Editing a nanobody against Fasciola hepatica fatty acid-binding protein type 2

The surface this nanobody covers on fatty acid-binding protein type 2, from the liver fluke Fasciola hepatica, is built from helices, strands and loops. The helices and strands offer many hydrophobic side chains, while the loops carry a good deal of charge. The binder's third complementarity-determining region (CDR3) reaches all of these, and CDR1, CDR2 and the framework meet the target's loops.

Target sequence: ADFVGSWKLEHSENMDGVWKALGVPSDMVDKARNEKPEFTFELEGNKMTIKMVSSLKTKTTTFTFGEEFKDETFDNRTVMSTVTKDSENKITQVQKGPEHTTHIVREVTGDKMVITITVGDVKAVNTLRKM

Starting nanobody: QVQLQESGGGLVQAGGSLRLSCTTSGFTVSTAALSWFRQAPGEEREFVGAIGWRDGRTDYADSVKGRFTISRDNAKNTFYLQMNSLKTEDTAVYYCARTFYLGWYPDLTVWGQGTQVTVSS

Predicted complex (target, then binder):
Amino acid sequence: ADFVGSWKLEHSENMDGVWKALGVPSDMVDKARNEKPEFTFELEGNKMTIKMVSSLKTKTTTFTFGEEFKDETFDNRTVMSTVTKDSENKITQVQKGPEHTTHIVREVTGDKMVITITVGDVKAVNTLRKM
Amino acid sequence: QVQLQESGGGLVQAGGSLRLSCTTSGFTVSTAALSWFRQAPGEEREFVGAIGWRDGRTDYADSVKGRFTISRDNAKNTFYLQMNSLKTEDTAVYYCARTFYLGWYPDLTVWGQGTQVTVSS
Repeated sequence: ADFVGSWKLEHSENMDGVWKALGVPSDMVDKARNEKPEFTFELEGNKMTIKMVSSLKTKTTTFTFGEEFKDETFDNRTVMSTVTKDSENKITQVQKGPEHTTHIVREVTGDKMVITITVGDVKAVNTLRKM
Repeated sequence: QVQLQESGGGLVQAGGSLRLSCTTSGFTVSTAALSWFRQAPGEEREFVGAIGWRDGRTDYADSVKGRFTISRDNAKNTFYLQMNSLKTEDTAVYYCARTFYLGWYPDLTVWGQGTQVTVSS
């Protein structure tokens, strides 16, 4: 699929707006803004695995498209996500937490992946490049 | 903004008990997840335990299972860590933490300032 491979964050627009909408303190926003995470996508049948590596942590998540799953955090909190395959180059994740619902749309065009994140009326756009 | 403040630390004899508090603002305690961590001198921060947001499940590091209990008091916007049967190995700065999970981006953790627990033999 178009997603398979490794991707590096190249550019981010308004992620601090999303973090503020989620109630994240400004000093933590400053730390997060400086991160350049890398993502590796794998696909086996209807299951996708996303591995994220940054200076702060490594996280691996495996899910089946269309099936709600528990996304656990470093602190063992549970949020519920469902990822829908819109097309071979576009997937949509709805992440439900106790305070917020987050929509994450990932779309691949060539060697670029654009990730659009929406919380309420606040939107951020992130551009990743294939490595 | 989310804010966390620990209290209740101090000096205690081995075998004793302490109860730590984490007073919160900026989110609803009854629906929130929260974790406790600790850090001994020269070591990385270590997970102690957590309480979940949907079903109130608690989870603990093996080193503290059966001795430590996490609870919450919605009326006071406060989470607690009850520490029983304390050992000298439990000496550390204890932190409460709230992690914001974004699904695709590194999780962001808000830390309290920490409270010192010292267990003497």

Every structure and binding effect here is computed, not measured. Residues are numbered sequentially along each chain, without an antibody numbering scheme. Each trial edits the parent sequence, meaning the best binder so far, and is compared with it.

Trial 1. How would you classify the effect of Gly52Gln on affinity: enhancing, neutral or detrimental? Result: Neutral, by prediction. This CDR2 glycine has no lasting contact with the target, and the glutamine cannot be placed reliably. The position seems to tolerate a side chain, but the edit is not kept.

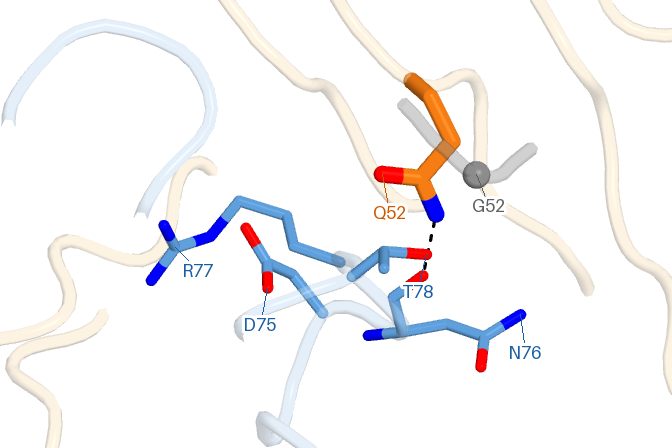
Gly52Gln, with the old side chain in gray, the new one in orange, and target Asp75, Asn76, Arg77 and Thr78 in blue. Only one of the repeated predictions is pictured each time, with dashes for its possible hydrogen bonds; some don't hold up in repeat predictions, and the text doesn't count them.

Trial 2. Might the Tyr101His variant be expected to bind more poorly? Result: No; predicted binding is similar, and the parent sequence stays. This CDR3 tyrosine hydrogen-bonds to target Lys59 and Asp71 and rests against Thr73, Val79 and Gln95. Histidine, also a polar ring, might do similar work, although its placement is uncertain.

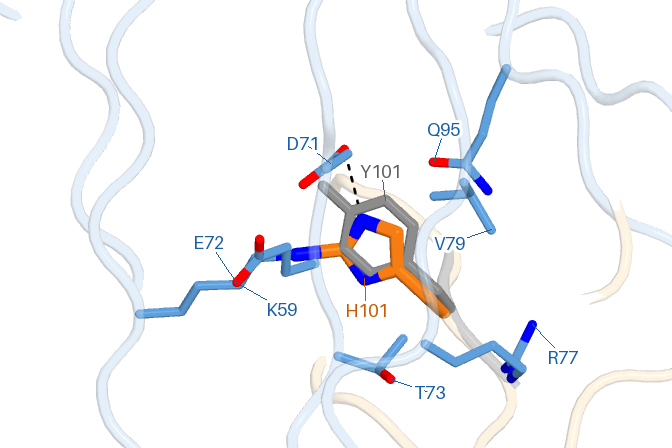
Tyr101His beside target Lys59, Asp71, Thr73 and Val79.

Trial 3. If we introduce Pro106Met, should we expect the binder to improve? Result: No, expect no meaningful change. The CDR3 proline lies against target Met52 and Leu56. Methionine has no dependable modelled position, but may simply exchange one nonpolar contact for another. Proline stays.

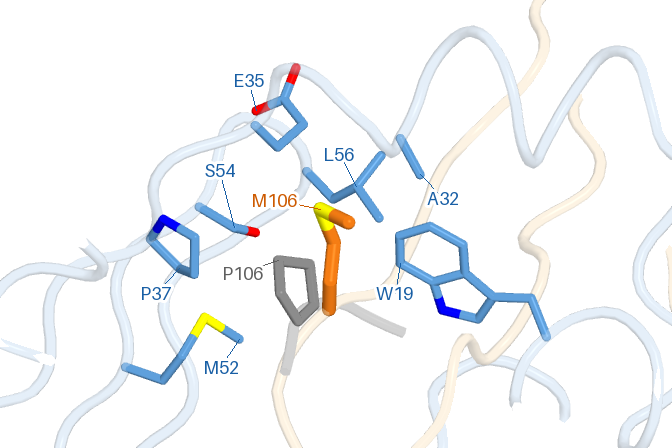
Pro106Met near target Pro37, Met52, Ser54 and Leu56.

Trial 4. Should Thr28Met, Ala33Gln, Leu34Glu and Leu102Met together be considered a gain-of-binding variant? Result: No, it is predicted to lose binding and is dropped. In CDR1, Ala33 contacts target Arg77, while Thr28 and Leu34 only graze the target. In CDR3, Leu102 meets target Trp19. The new arrangement is uncertain. Position 34 usually faces a nanobody's core, where a charge could be costly, but no single edit can be blamed.

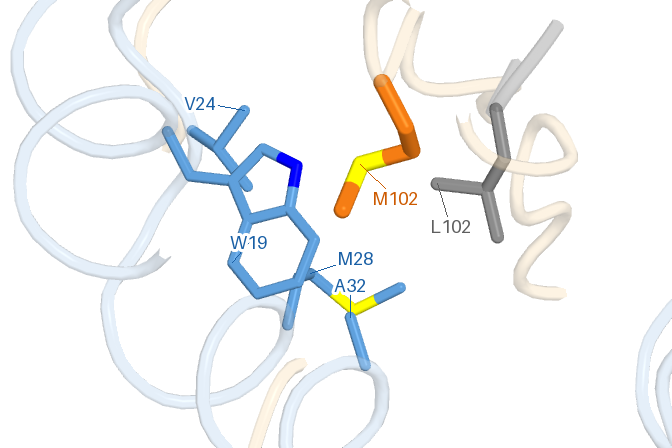
Leu102Met near target Trp19, Val24 and Met28, with the old binder overlaid on the new pose.

Trial 5. Is Thr99Val enhancing, neutral or detrimental for affinity? Result: Neutral in the prediction, so threonine stays. This CDR3 residue hydrogen-bonds to target Asp75 through its side chain, and to Asp75 and Arg77 through its backbone. Valine, not reliably placed here, has a similar shape without the hydroxyl, which suggests that the hydroxyl contributes little.

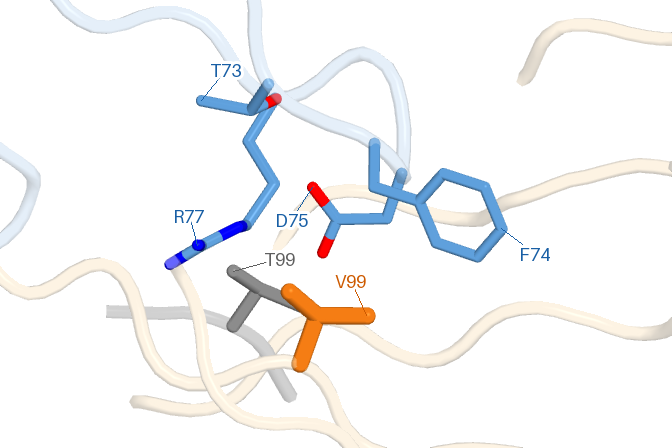
Thr99Val beside target Thr73, Phe74, Asp75 and Arg77.

Trial 6. Might Arg98Met be expected to weaken binding? Result: No; computed binding is similar, and arginine stays. At the base of CDR3, Arg98 forms a salt bridge with target Glu99 but also sits near the positive target Arg77. Removing an attraction and a repulsion together may cancel out, though the methionine's position is unresolved.

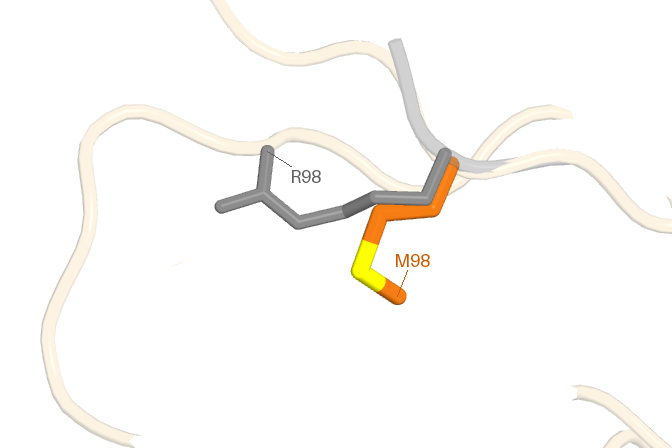
Arg98Met, with the old binder overlaid on the new pose and no target residue near enough to draw.

Trial 7. If we introduce Thr99Val, Phe100Tyr, Tyr101His and Tyr105Trp into CDR3, should we expect improvement? Result: No, expect much the same binding. Val99 touches target Asp75 but loses the threonine's hydrogen bonds, while Tyr100 gains one to the backbone of target Gly23. His101 preserves the bonds to target Lys59 and Asp71, and Trp105 takes the tyrosine's place against target Leu9, Trp19 and Pro37. Gains and losses appear to balance, and none of the edits is kept.

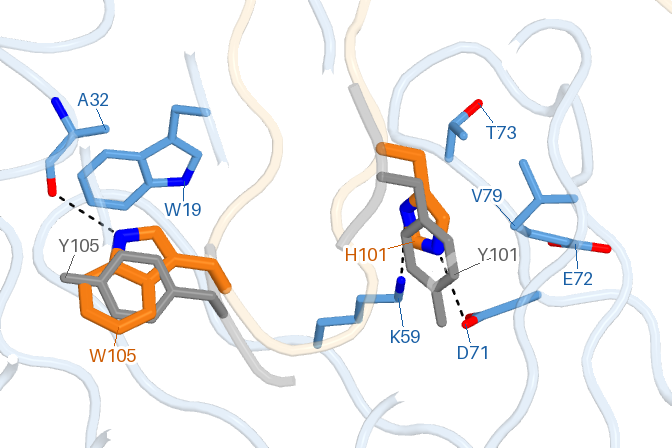
Tyr105Trp and Tyr101His with target Trp19, Ala32, Lys59 and Asp71.

Trial 8. Should Ala33Val with Gly103Pro count as a gain-of-binding variant? Result: No, it loses predicted binding and is set aside. Binder Ala33 touches target Arg77, and Gly103 in CDR3 brushes target Gln95, Ile104 and Arg106. Neither replacement is placed with certainty. Proline may restrict a backbone that needs glycine's freedom, but this pair cannot establish that.

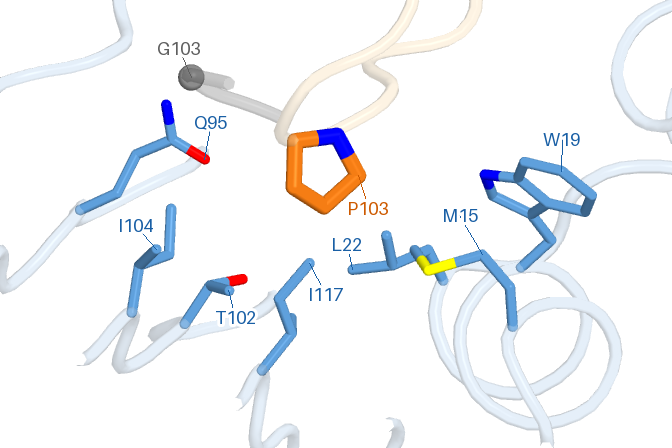
Gly103Pro among target Met15, Trp19, Gln95 and Ile104.

Trial 9. How would you classify Thr31Asn: enhancing, neutral or detrimental? Result: Predicted to be neutral, so it is not adopted. This CDR1 threonine only skims target Pro98. The asparagine's position is uncertain, but exchanging small polar residues at the edge of an interface plausibly changes little.

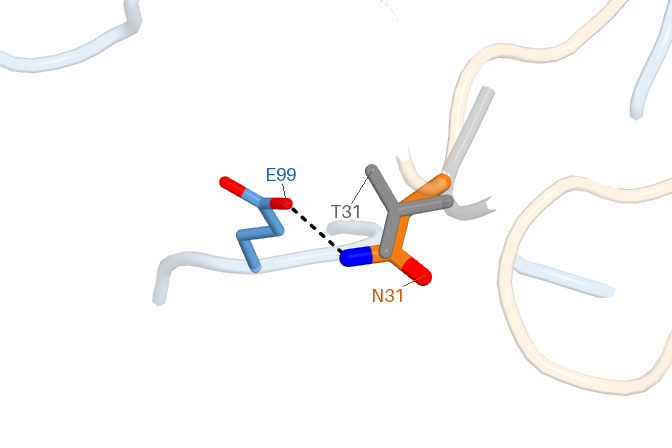
Thr31Asn near target Glu99, with the old binder overlaid on the new pose.

Trial 10. Might a variant with Trp104Asp and Tyr105Trp be expected to bind more poorly? Result: No; it is predicted to bind far better and becomes the parent sequence. The old Trp104 in CDR3 lies against target Met15, Phe39, Ile115, Ile117 and Asn126. The new Trp105 takes over that largely hydrophobic patch, while Asp104 forms a salt bridge with target Arg106. Pairing this charge while keeping the patch covered may explain the gain, even though binder Tyr101 loses its bonds to target Lys59 and Asp71. Neither edit is tested alone, so the credit belongs to the pair.

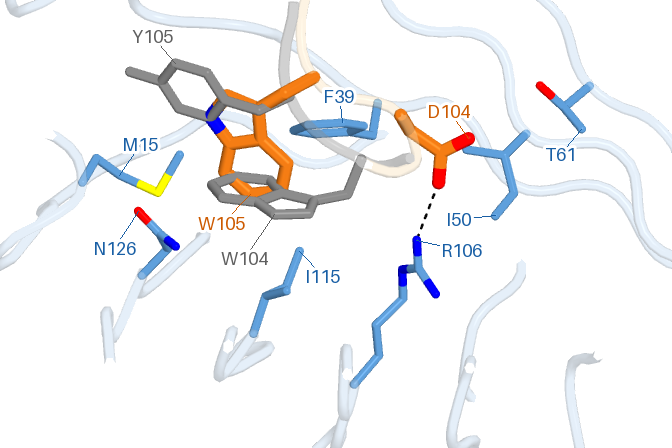
Trp104Asp and Tyr105Trp with target Met15, Phe39, Arg106 and Ile115.

Trial 11. If we introduce Thr31Asn, Trp53Tyr, Tyr101His and Gly103Tyr, should the binder improve? Result: No, expect a steep decline; the parent sequence stands. There, Thr31 hydrogen-bonds to target Glu99, Trp53 in CDR2 meets target Pro98, and Tyr101 touches target Thr78. The Gly103 backbone bonds to target Lys59 and Gln95. A bulky ring may not fit at 103, but the variant's structure is uncertain, and the edits that were neutral earlier now have different surroundings.

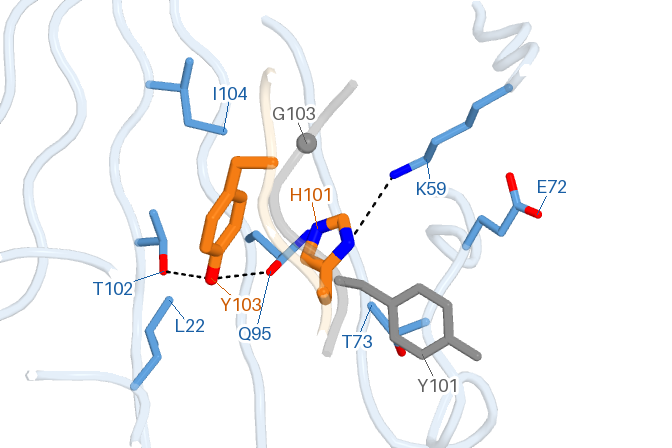
Tyr101His and Gly103Tyr near target Lys59, Thr73, Gln95 and Ile104.

Trial 12. Should Ala33Val, Gly52Gln, Trp53Gly and Thr99Gly together be considered a gain-of-binding variant? Result: Yes, it gains predicted binding, and all four edits carry forward. Where Ala33 and Gly52 hardly reach the target, Val33 nestles against target Arg77, Pro98 and Glu99, and Gln52 hydrogen-bonds to the backbone of target Asn76. Gly53 gives up the tryptophan's contact with target Pro98, while Gly99 adds a backbone bond to target Arg77. The group seems to fit these loops more closely, though individual contributions are unknown.

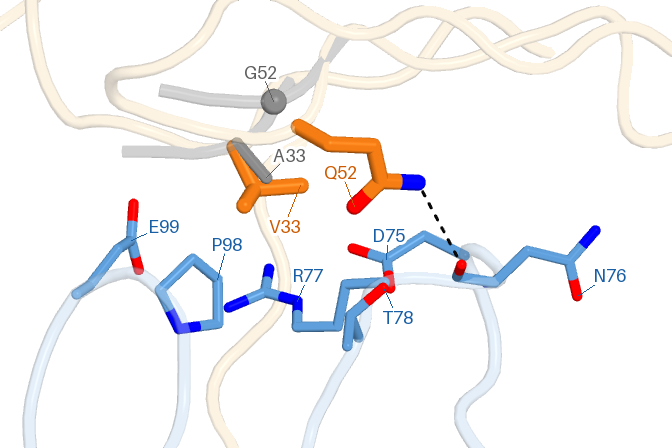
Ala33Val and Gly52Gln with target Asn76, Arg77, Pro98 and Glu99, the old binder overlaid on the new pose.

Trial 13. Is the effect of Thr109Phe on affinity enhancing, neutral or detrimental? Result: Enhancing, by prediction, and the edit joins the parent sequence. This CDR3 threonine touches target Phe74, whereas phenylalanine covers both Phe74 and Asp75. A broad ring probably suits that aromatic neighbour better. Other contacts shift too: binder Asp59 gains a hydrogen bond to target Asn76, while binder Tyr101 lets go of target Phe74 and Asp75.

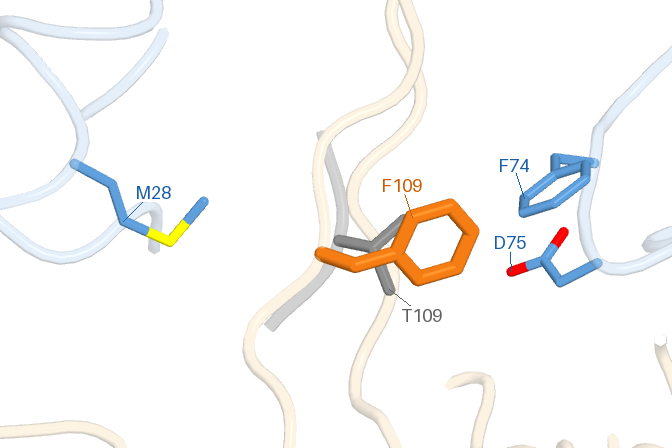
Thr109Phe beside target Met28, Phe74 and Asp75.

Trial 14. Might Asp104Leu, Asp107Ser, Phe109Tyr and Val110Asp, all in CDR3, be expected to weaken binding? Result: Yes, far poorer binding is expected, and the edits are discarded. The new contacts are uncertain, but leucine cannot keep the salt bridge to target Arg106. Binder Asp107 and Phe109 both engage target Phe74, and Val110 sits against nonpolar target Pro25 and Met28, unlikely partners for a carboxylate. Any of these changes could contribute.

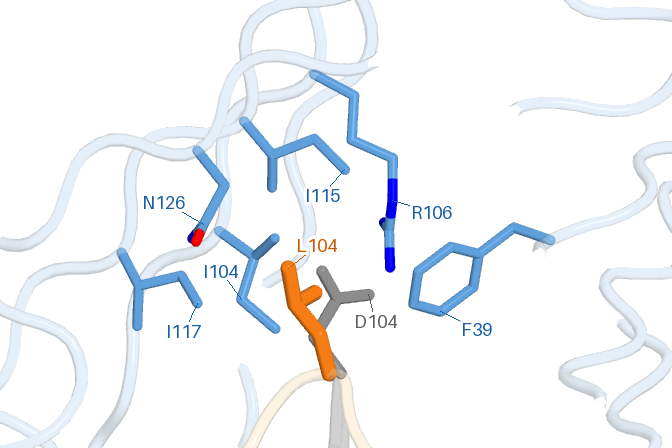
Asp104Leu among target Phe39, Ile104, Arg106 and Ile115.

Trial 15. If we introduce Thr31Arg, Gln52Asn, Phe100Tyr and Phe109Val, should we expect a better binder? Result: No, expect no real change; the parent sequence remains. Position 31 stays peripheral. The shorter Asn52 loses the bonds to the backbone of target Asn76 and Thr78, and Val109 holds target Phe74 but not Asp75. A hydrogen bond from Tyr100 to target Gly23 and a salt bridge from binder Asp107 to target Lys57 may compensate.

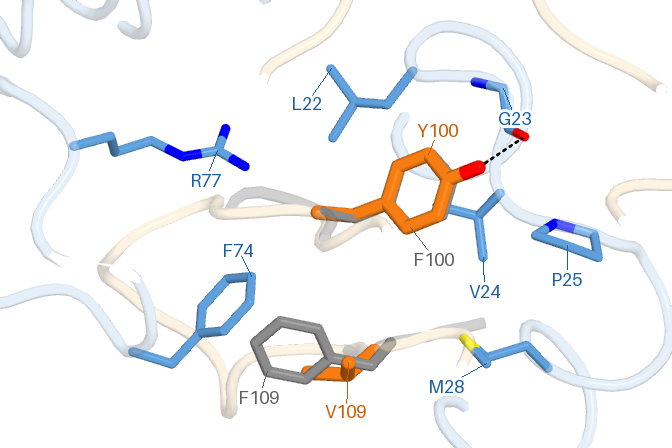
Phe100Tyr and Phe109Val with target Leu22, Gly23, Pro25 and Phe74.

Trial 16. Should Gly99Tyr with Leu102Tyr be considered a gain-of-binding variant? Result: No, it is predicted to lose binding heavily and is not kept. Tyr99 retains the backbone bond to target Arg77 and adds contact with Thr73, Phe74 and Asp75. Tyr102 leaves target Leu22 and reaches Met15, Thr102 and Ile117. Meanwhile, framework Phe37 loses target Phe74 and Asp75, and framework Phe47 loses target Asn76. The larger CDR3 rings may win local contacts by displacing the framework.

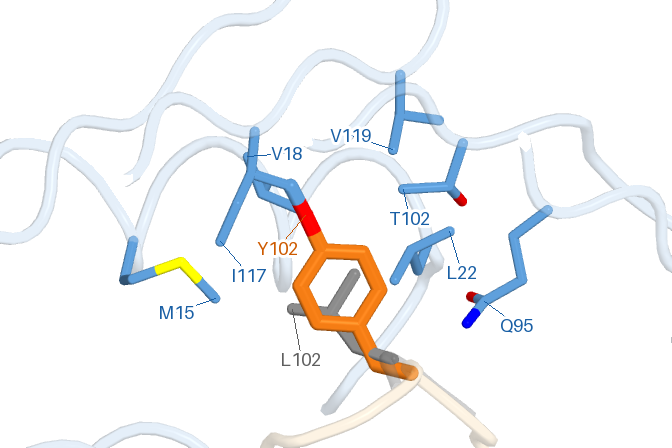
Leu102Tyr among target Met15, Val18, Leu22, Thr102 and Ile117.

Trial 17. How would you classify Ala32Glu, Arg57Gln, Phe100Met and Pro106Asn together: enhancing, neutral or detrimental? Result: Strongly detrimental in the prediction, so none is kept. Binder Ala32 in CDR1 grazes target Glu99, which could repel a glutamate. Arg57 in CDR2 hydrogen-bonds to target Thr78, Phe100 covers target Leu22 through Pro25, and Pro106 meets target Glu35, Met52 and Ser54. Without a reliable structure for the variant, the cause remains open.

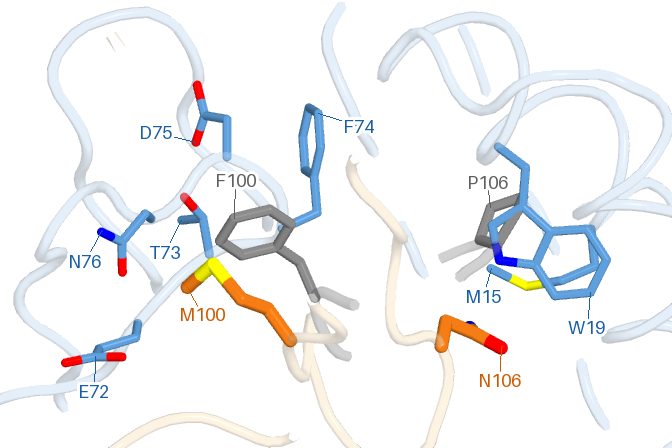
Phe100Met and Pro106Asn with target Met15, Trp19, Phe74 and Asp75, the old binder overlaid on the new pose.

The best design overall comes from trial 13 and carries Ala33Val, Gly52Gln, Trp53Gly, Thr99Gly, Trp104Asp, Tyr105Trp and Thr109Phe. It is predicted to bind far better than the starting nanobody, with moderate confidence in its modelled interface.

Final sequence: QVQLQESGGGLVQAGGSLRLSCTTSGFTVSTAVLSWFRQAPGEEREFVGAIQGRDGRTDYADSVKGRFTISRDNAKNTFYLQMNSLKTEDTAVYYCARGFYLGDWPDLFVWGQGTQVTVSS

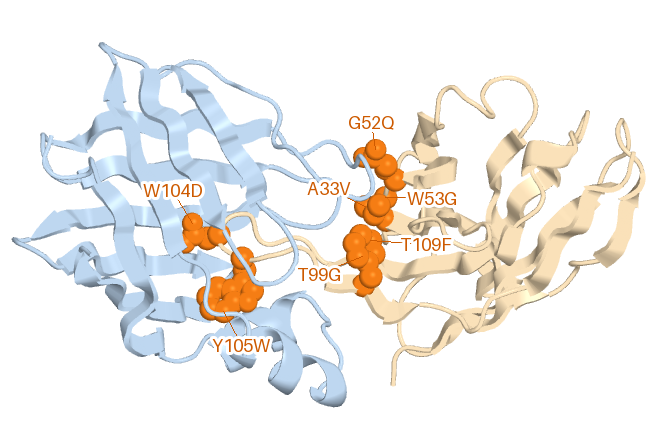
The final complex, with the target in pale blue, the binder in pale orange, and side chains that differ from the start as orange spheres.

So what does this target want from a binder? The predictions favor a CDR3 that combines an acid at 104, facing target Arg106, with a large aromatic at 105. In the final model, Trp105 lies against target Leu9, Met15, Trp19 and Pro37, having shifted since trial 10, so its exact seat is less certain. Hydrophobic binder residues at 100, 102, 108 and 110 cover the target's helices and the loop between them, while a polar ring at 101 again bonds to target Lys59 and Asp71.

Along the target loop from Phe74 to Thr78, the predictions favor phenylalanine at 109, the only gain traced to a single edit. They also favor valine at 33, glutamine at 52 and glycines at 53 and 99 as a set, with framework Phe37 and Phe47 staying in contact.

The warnings are more tentative because they all come from combined edits. The predictions argue against adding bulky rings at 99 and 102, replacing Gly103, removing the acid at 104, and placing acids at binder positions 32, 34 or 110.